Interviewer: This site on Staphylococcus deoxyribose-phosphate aldolase asks a binder to satisfy a strand's backbone hydrogen bonds while covering hydrophobic side chains flanked by charges.

The target sequence is: MKPESTRLQIDQIIEEAKAYHFKYVCVKPTNVKYAAERLADTEVLICTLIRFPLGASTTATKAFETEDAIQNGADEIDMVINIGAIKDERFDDVQQDIEEVVKAANGHTEKVIIETVSLDHDEMAKAVELTKTACADYVK

The starting minibinder, 82 residues long, is: MREQIKELYRVAEEAVRRLGITDYDLEIGLDEDGEPPRPYIEVLAPDSMALLFWPGPNGVDAEVDDYENREEILRRLRRIIQ

The two are predicted to dock like this:
Amino acid sequence: MKPESTRLQIDQIIEEAKAYHFKYVCVKPTNVKYAAERLADTEVLICTLIRFPLGASTTATKAFETEDAIQNGADEIDMVINIGAIKDERFDDVQQDIEEVVKAANGHTEKVIIETVSLDHDEMAKAVELTKTACADYVK
Amino acid sequence: MREQIKELYRVAEEAVRRLGITDYDLEIGLDEDGEPPRPYIEVLAPDSMALLFWPGPNGVDAEVDDYENREEILRRLRRIIQ
Repeated sequence: MKPESTRLQIDQIIEEAKAYHFKYVCVKPTNVKYAAERLADTEVLICTLIRFPLGASTTATKAFETEDAIQNGADEIDMVINIGAIKDERFDDVQQDIEEVVKAANGHTEKVIIETVSLDHDEMAKAVELTKTACADYVK
Repeated sequence: MREQIKELYRVAEEAVRRLGITDYDLEIGLDEDGEPPRPYIEVLAPDSMALLFWPGPNGVDAEVDDYENREEILRRLRRIIQ
């Protein structure tokens, strides 16, 4: 499998976002700067997703990626919560992970993705609690 | 891709109307990891509720992120999409 050129596809997403008045266009981090240039004169905001395969990234790596995306023009940072840490009841690790990304977002919106199909009711309640305690702006 | 996005938007707009959701934001994105890559639309509603729509083999597929009522909301969405 190889990356396809997505610039034509991103152009289409941008045009539709303007036509239908979407609040956000969500692109991968490598496309944030391009999207920012194309959306500079519009009200449309840019969201990007900070995540790593297998959930193996360190907190420091996530924080750096967040800072880089903000510098490139992202208005919002989404991160995937550490599902494994929730299931292991390593709640301090989960909270610290979110707190460091919120700090790296430096006042920009931070959303935490919980993936509700992976967690039971009590686990979801805990994930929401930890996200609020870490001062993230939104849970998905 | 334009026709897919138009259909996703129509379904998302109908869904918020029929579910009575009046305070929401719309997000559009590209799932670049799909084969093929596909657009998606997400409705971001209060109380950490989100509706996600994307093209599937039988039209529009949907998913729901909701803390309390996921299964009920998803059931209603399936009726709306049909």

How do they meet?

Designer: The binder's first strand pairs with the target backbone at K23, Y24 and C26, and its first helix lies against target E16, Y20 and F22. Every complex here is modeled and every binding outcome predicted, not measured. We compare each mutant with the reference, the best design so far.

Interviewer: Is predicted binding better after the binder mutations D33→E, E42→Y and L52→Y, or not?

Designer: Better, yes, so this becomes the reference. On the second strand, Y42 packs against target K140, replacing a salt bridge. Loop residue 33 gives up its bridge to target K28, which binder E32 takes over. Y52 makes no steady contact, and no mutation can be credited alone.

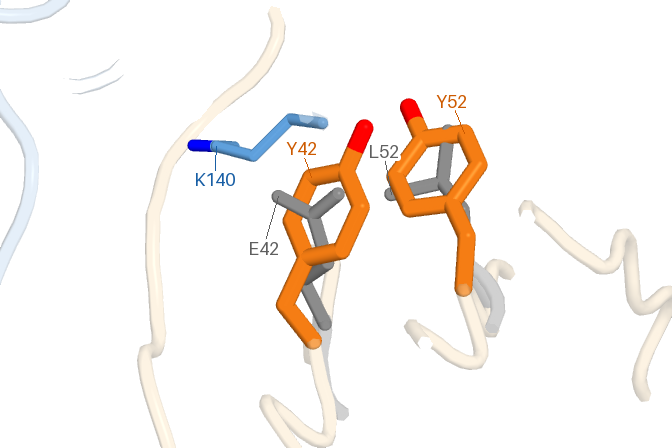
E42→Y and L52→Y with target K140, showing old side chains in gray, new ones in orange and target residues in blue. Only one of the repeated predictions is pictured each time, with dashes for its possible hydrogen bonds; the description keeps to bonds found in a majority of the models.

Interviewer: Judge the Y9→F, L30→M, A50→V mutant: does predicted binding drop?

Designer: Yes, it drops. F9 keeps the helix's contacts with target Y20 and F22, while strand residues M30 and V50 gain packing against target I13 and K140, respectively. These contacts don't explain the decline.

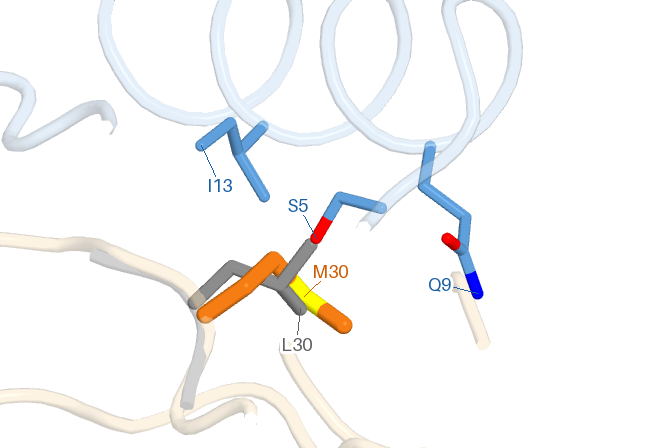
L30→M with target S5, Q9 and I13.

Interviewer: Tell me if R2→Y, I28→W and G29→F compromise binding.

Designer: Yes, predicted binding is severely compromised, and the binder can't be placed reliably. In the reference, R2 pairs with target E16, and I28 nestles among target I13, A17, F22 and V25. Adjacent large rings may overcrowd the pairing strand.

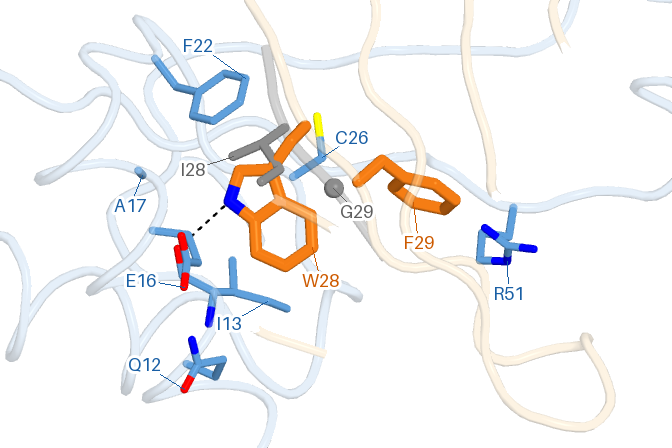
I28→W and G29→F with target residues including I13, A17, F22 and C26.

Interviewer: I need a binder at least as good as the reference. Does the I41→F, L44→A, S48→Y mutant clear that bar?

Designer: No, it's predicted to fall far short. F41 still meets target F22, and Y48 extends its loop's reach to target V128, K132 and Y138. But A44 loses leucine's packing against target Y24 and Y138, and binder L26 loses a backbone hydrogen bond, which may outweigh the gains.

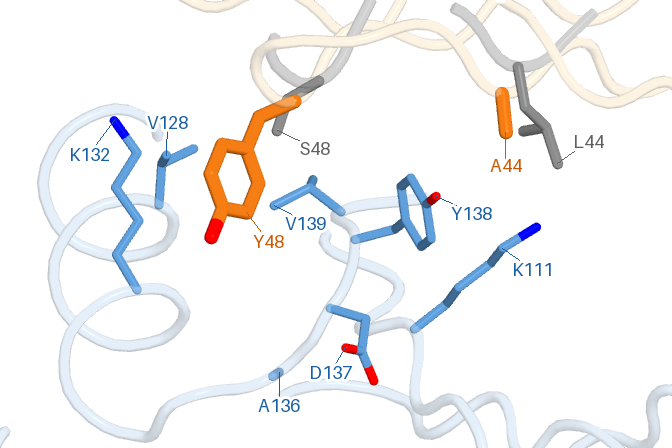
S48→Y and L44→A with target residues including K111, V128, K132 and Y138.

Interviewer: Is binding better after M1→F and D65→I?

Designer: Not better; about unchanged in the prediction, so neither is kept. At the binder's tip, F1 adds contact with target I13, while I65 rests against target K140 as the aspartate does. The extra hydrophobic surface brings no evident benefit.

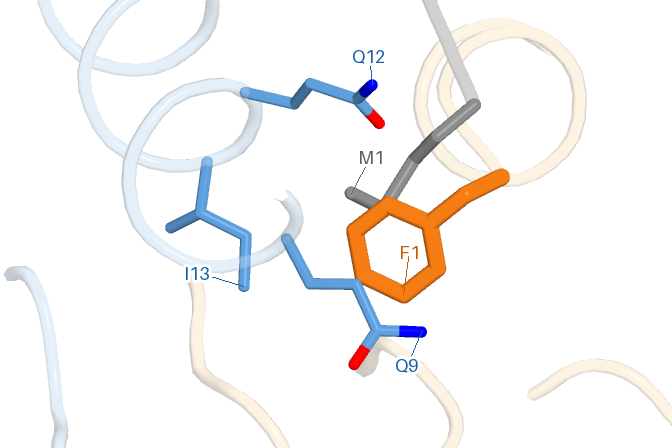
M1→F with target Q9, Q12 and I13.

Interviewer: Judge I5→H with I28→M: does binding drop?

Designer: Yes, it's predicted to drop. On the helix, H5 gains a hydrogen bond to target E16 but leaves target I13. M28 keeps the backbone pairing yet loses target A17 and V25, suggesting that flexible methionine fills this hollow less well than branched isoleucine.

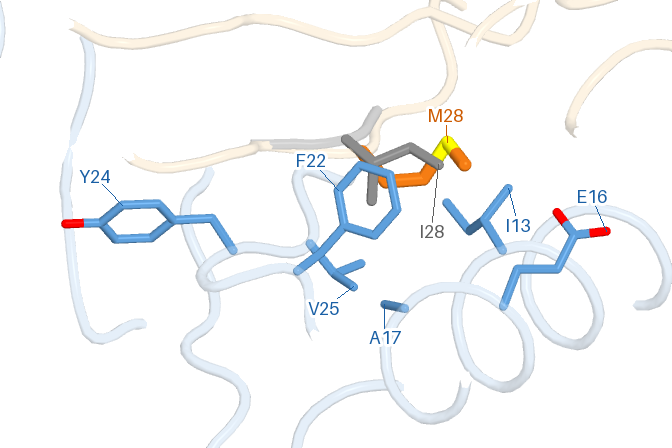
I28→M with target residues including I13, A17, F22 and V25.

Interviewer: Tell me if L26→A, L30→G and A45→M compromise binding.

Designer: Yes, heavily, in the model. A26 keeps leucine's contacts, and position 30 only grazes the target either way, though glycine may loosen the strand. M45 loses the backbone hydrogen bond to target Y138, and binder E32 lets go of target K28.

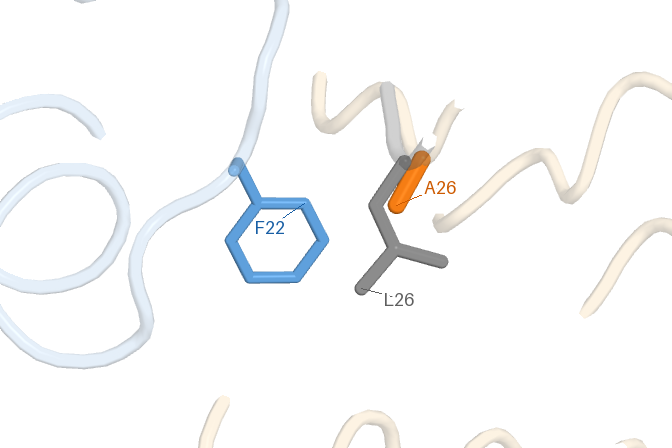
L26→A with target F22.

Interviewer: Is the I28→V, D65→E mutant at least as good as the reference?

Designer: Yes, predicted binding roughly matches, though the reference stays. V28 loses target V25 but retains I13, A17 and F22, so a smaller branched side chain seems tolerable. E65 still lies against target K140.

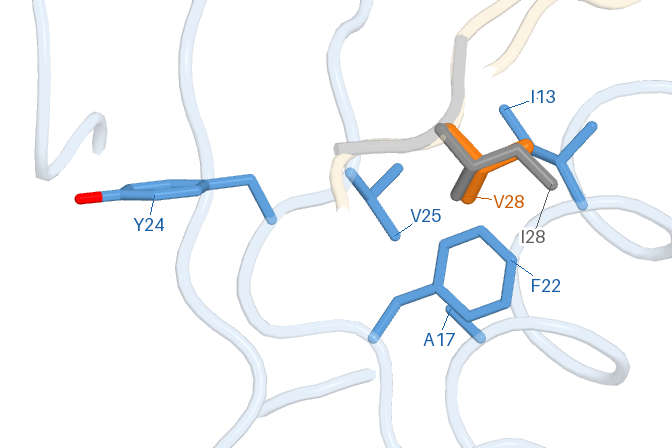
I28→V with target I13, A17, F22, Y24 and V25.

Interviewer: Is predicted binding better after E13→K and D65→N, or not?

Designer: Better, yes, and both carry forward into the new reference. N65 stays against target K140 and adds a hydrogen bond to the backbone of target V139. Its amide can donate where aspartate can't, a plausible cause. Helix position 13 has no steady contact before or after, but its charge reversal could also matter.

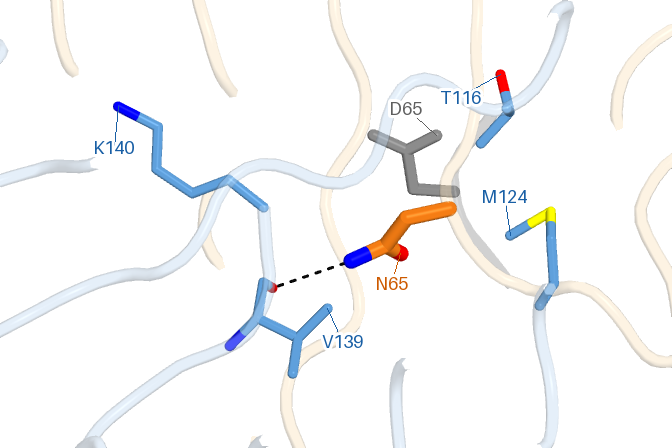
D65→N with target T116, M124, V139 and K140.

Interviewer: Judge Y9→K, L26→N and Y40→W: does predicted binding drop?

Designer: Yes, it drops. K9 takes over binder R2's salt bridge to target E16, and W40 packs against target C26. N26 preserves strand pairing but sets a polar amide against target F22, probably a poorer partner for that ring than leucine.

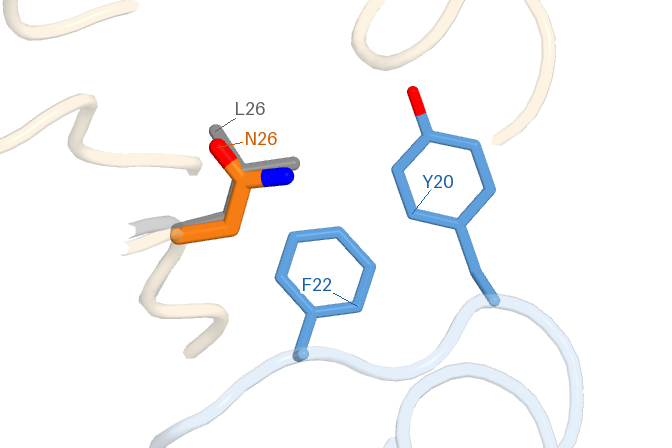
L26→N with target Y20 and F22.

Interviewer: Tell me if M1→I, I5→M and E33→S compromise binding.

Designer: Yes, it's expected to weaken. I1 loses target Q9, while M5 gains target Y20 and F22. Serine can't keep the salt bridge that E33 makes to target R51 in this reference, and binder R2's bridge also disappears. Lost charge pairing may outweigh the new packing.

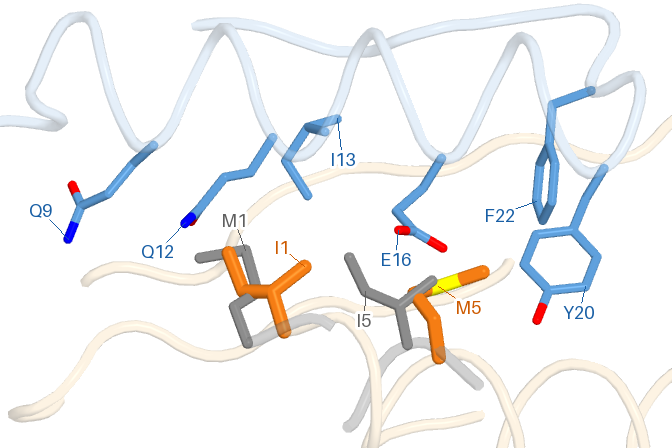
M1→I and I5→M with target residues including Q9, E16, Y20 and F22.

Interviewer: Does E27→L with D66→H clear the bar set by the reference?

Designer: No, its predicted binding falls short. L27 keeps the strand's packing and removes a negative charge near target D78, but sacrifices the salt bridge to target K140. Backbone hydrogen bonds to target Y138 also vanish. Position 66 has no steady contact either way, so I suspect the lost glutamate.

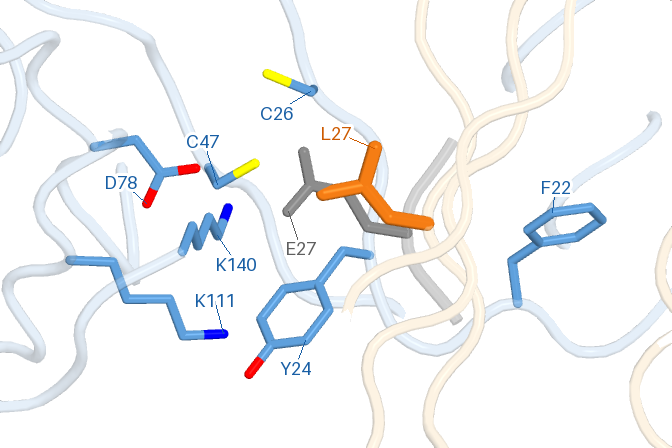
E27→L with target residues including Y24, C26, D78 and K140.

Interviewer: Is binding better after L44→F, S48→D and Y67→T?

Designer: No, it's predicted to be worse. F44 leaves target Y24 and Y138, and D48 trades a hydrogen bond to target V139 for a salt bridge to target K132. T67 loses tyrosine's hold on target H121, M124, A125 and V128, probably being too short to reach that helix.

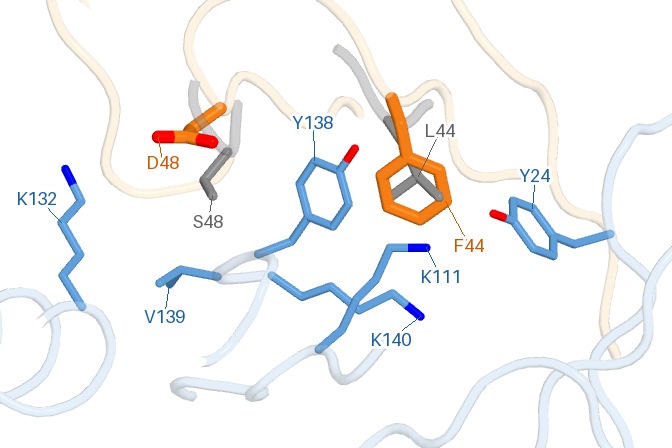
L44→F and S48→D with target residues including Y24, K132, Y138 and V139.

Interviewer: Judge Y9→R with Y67→F: does binding drop?

Designer: No, it holds about steady in the model, and the reference stays. R9's long side chain still covers target Y20 and F22 while replacing binder R2 as the partner of target E16. F67 keeps target H121 and M124, so an aromatic ring may suffice.

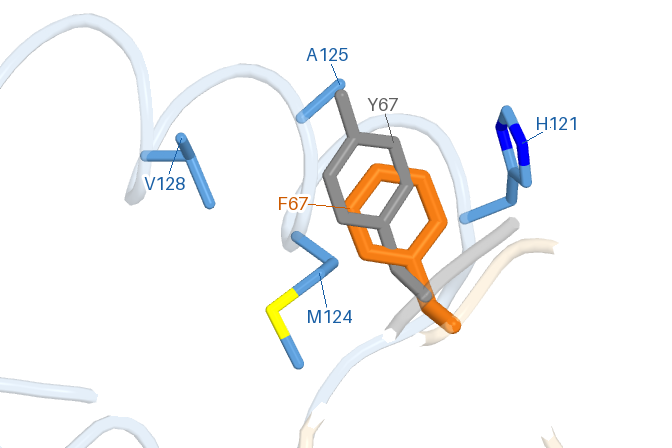
Y67→F with target H121, M124, A125 and V128.

Interviewer: Tell me if G29→H and E32→D compromise binding.

Designer: Yes, predicted binding suffers. D32 adds a salt bridge to target K28, and H29 packs against target C26, which glycine only brushes. But binder I28 loses target A17, hinting that bulk at 29 disturbs the strand's seating.

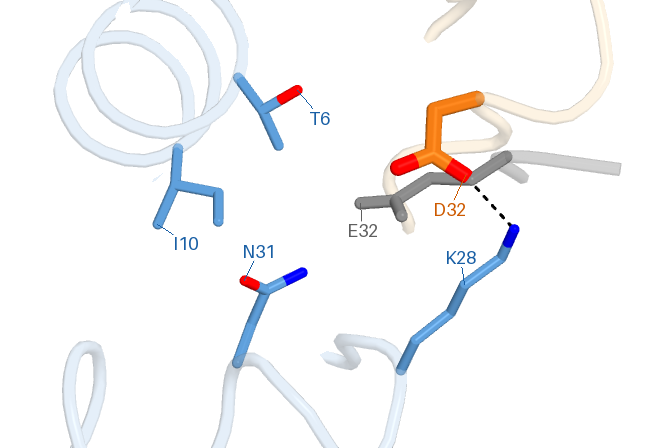
E32→D with target T6, I10, K28 and N31.

Interviewer: Does the K6→W, Y40→L, I41→W mutant measure up to the reference?

Designer: No, its predicted binding falls far short. W6 gains packing against target Y20, L40 loses a glancing contact, and W41 remains on target F22. Binder I28 loses target A17 and V25, so the tryptophans may wedge the surfaces apart.

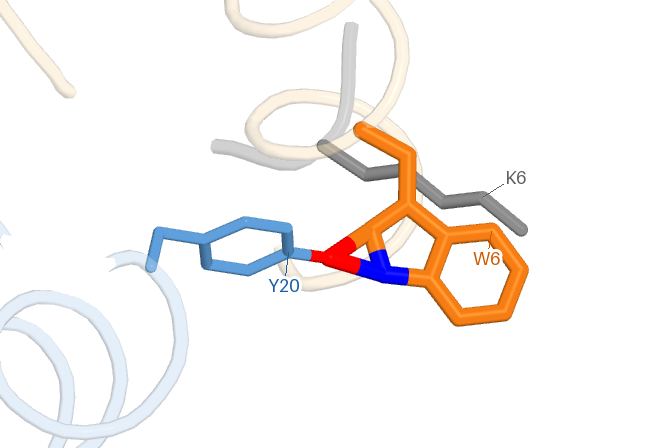
K6→W with target Y20.

Interviewer: Is predicted binding better after I28→W and L30→R, or not?

Designer: It's far worse. W28 keeps the backbone pairing but leaves target V25 and reaches target E16. R30 loses leucine's packing against target Q9, and binder M1 and P37 lose Q9 too. Tryptophan again looks oversized, though arginine may share the blame.

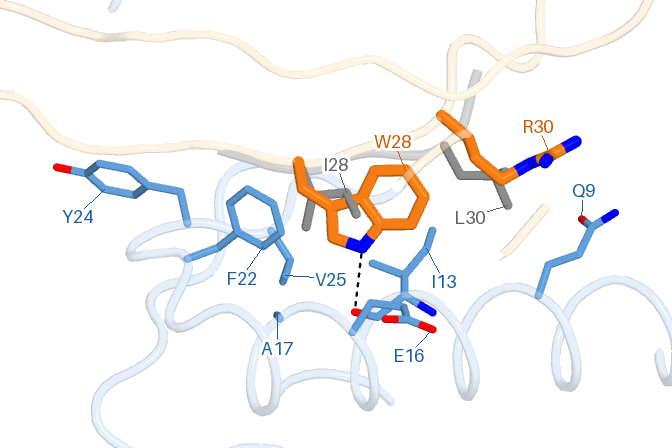
I28→W and L30→R with target residues including Q9, I13, E16 and V25.

Interviewer: Judge I41→V with L44→K: does binding drop?

Designer: Yes, the prediction is a drop. V41 retains target F22. K44 bridges to target E76, but leaves target Y24 and sits near the like charge of target K111. That repulsion may help explain why binder S48 and M49 lose their hydrogen bonds.

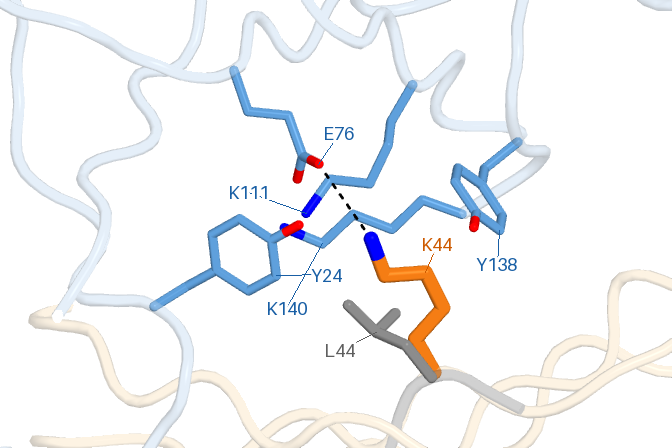
L44→K with target Y24, E76, K111, Y138 and K140.

Interviewer: Which design is best overall?

Designer: The one carrying E13→K, D33→E, E42→Y, L52→Y and D65→N. It's predicted to bind better than the start, with a confidently modeled interface.

Its sequence is: MREQIKELYRVAKEAVRRLGITDYDLEIGLDEEGEPPRPYIYVLAPDSMALYFWPGPNGVDAEVNDYENREEILRRLRRIIQ

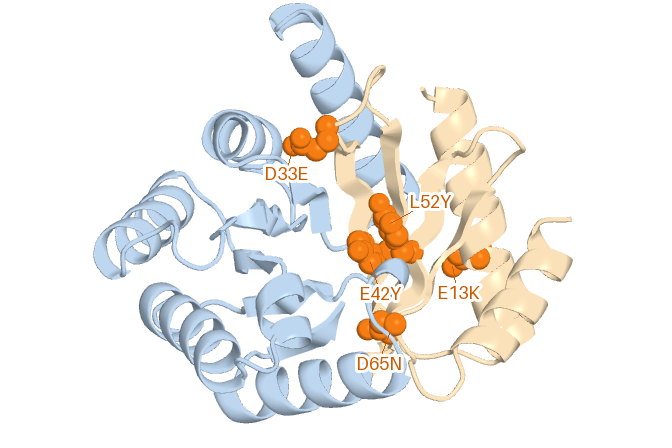
The final complex, with the target pale blue, the binder pale orange and side chains that differ from the start as orange spheres.

Interviewer: What does this target want from a binder?

Designer: The mutations come in groups, so preferences at single positions are inferences. The predictions favor a paired strand with hydrophobic L26 against target F22, acidic E27 beside target K140, isoleucine or valine at 28, and glycine at 29. On the binder's helix, tyrosine or arginine at 9 can cover target Y20 and F22.

They also favor Y42 against target K140, leucine at 44, hydrogen bonds from A45, S48, M49 and N65 to target Y138 and V139, and an aromatic ring at 67. They disfavor large rings at 28, 29 and 41, and a small, aromatic or positively charged residue at 44. Added contacts seldom seem to pay when they unseat the strands.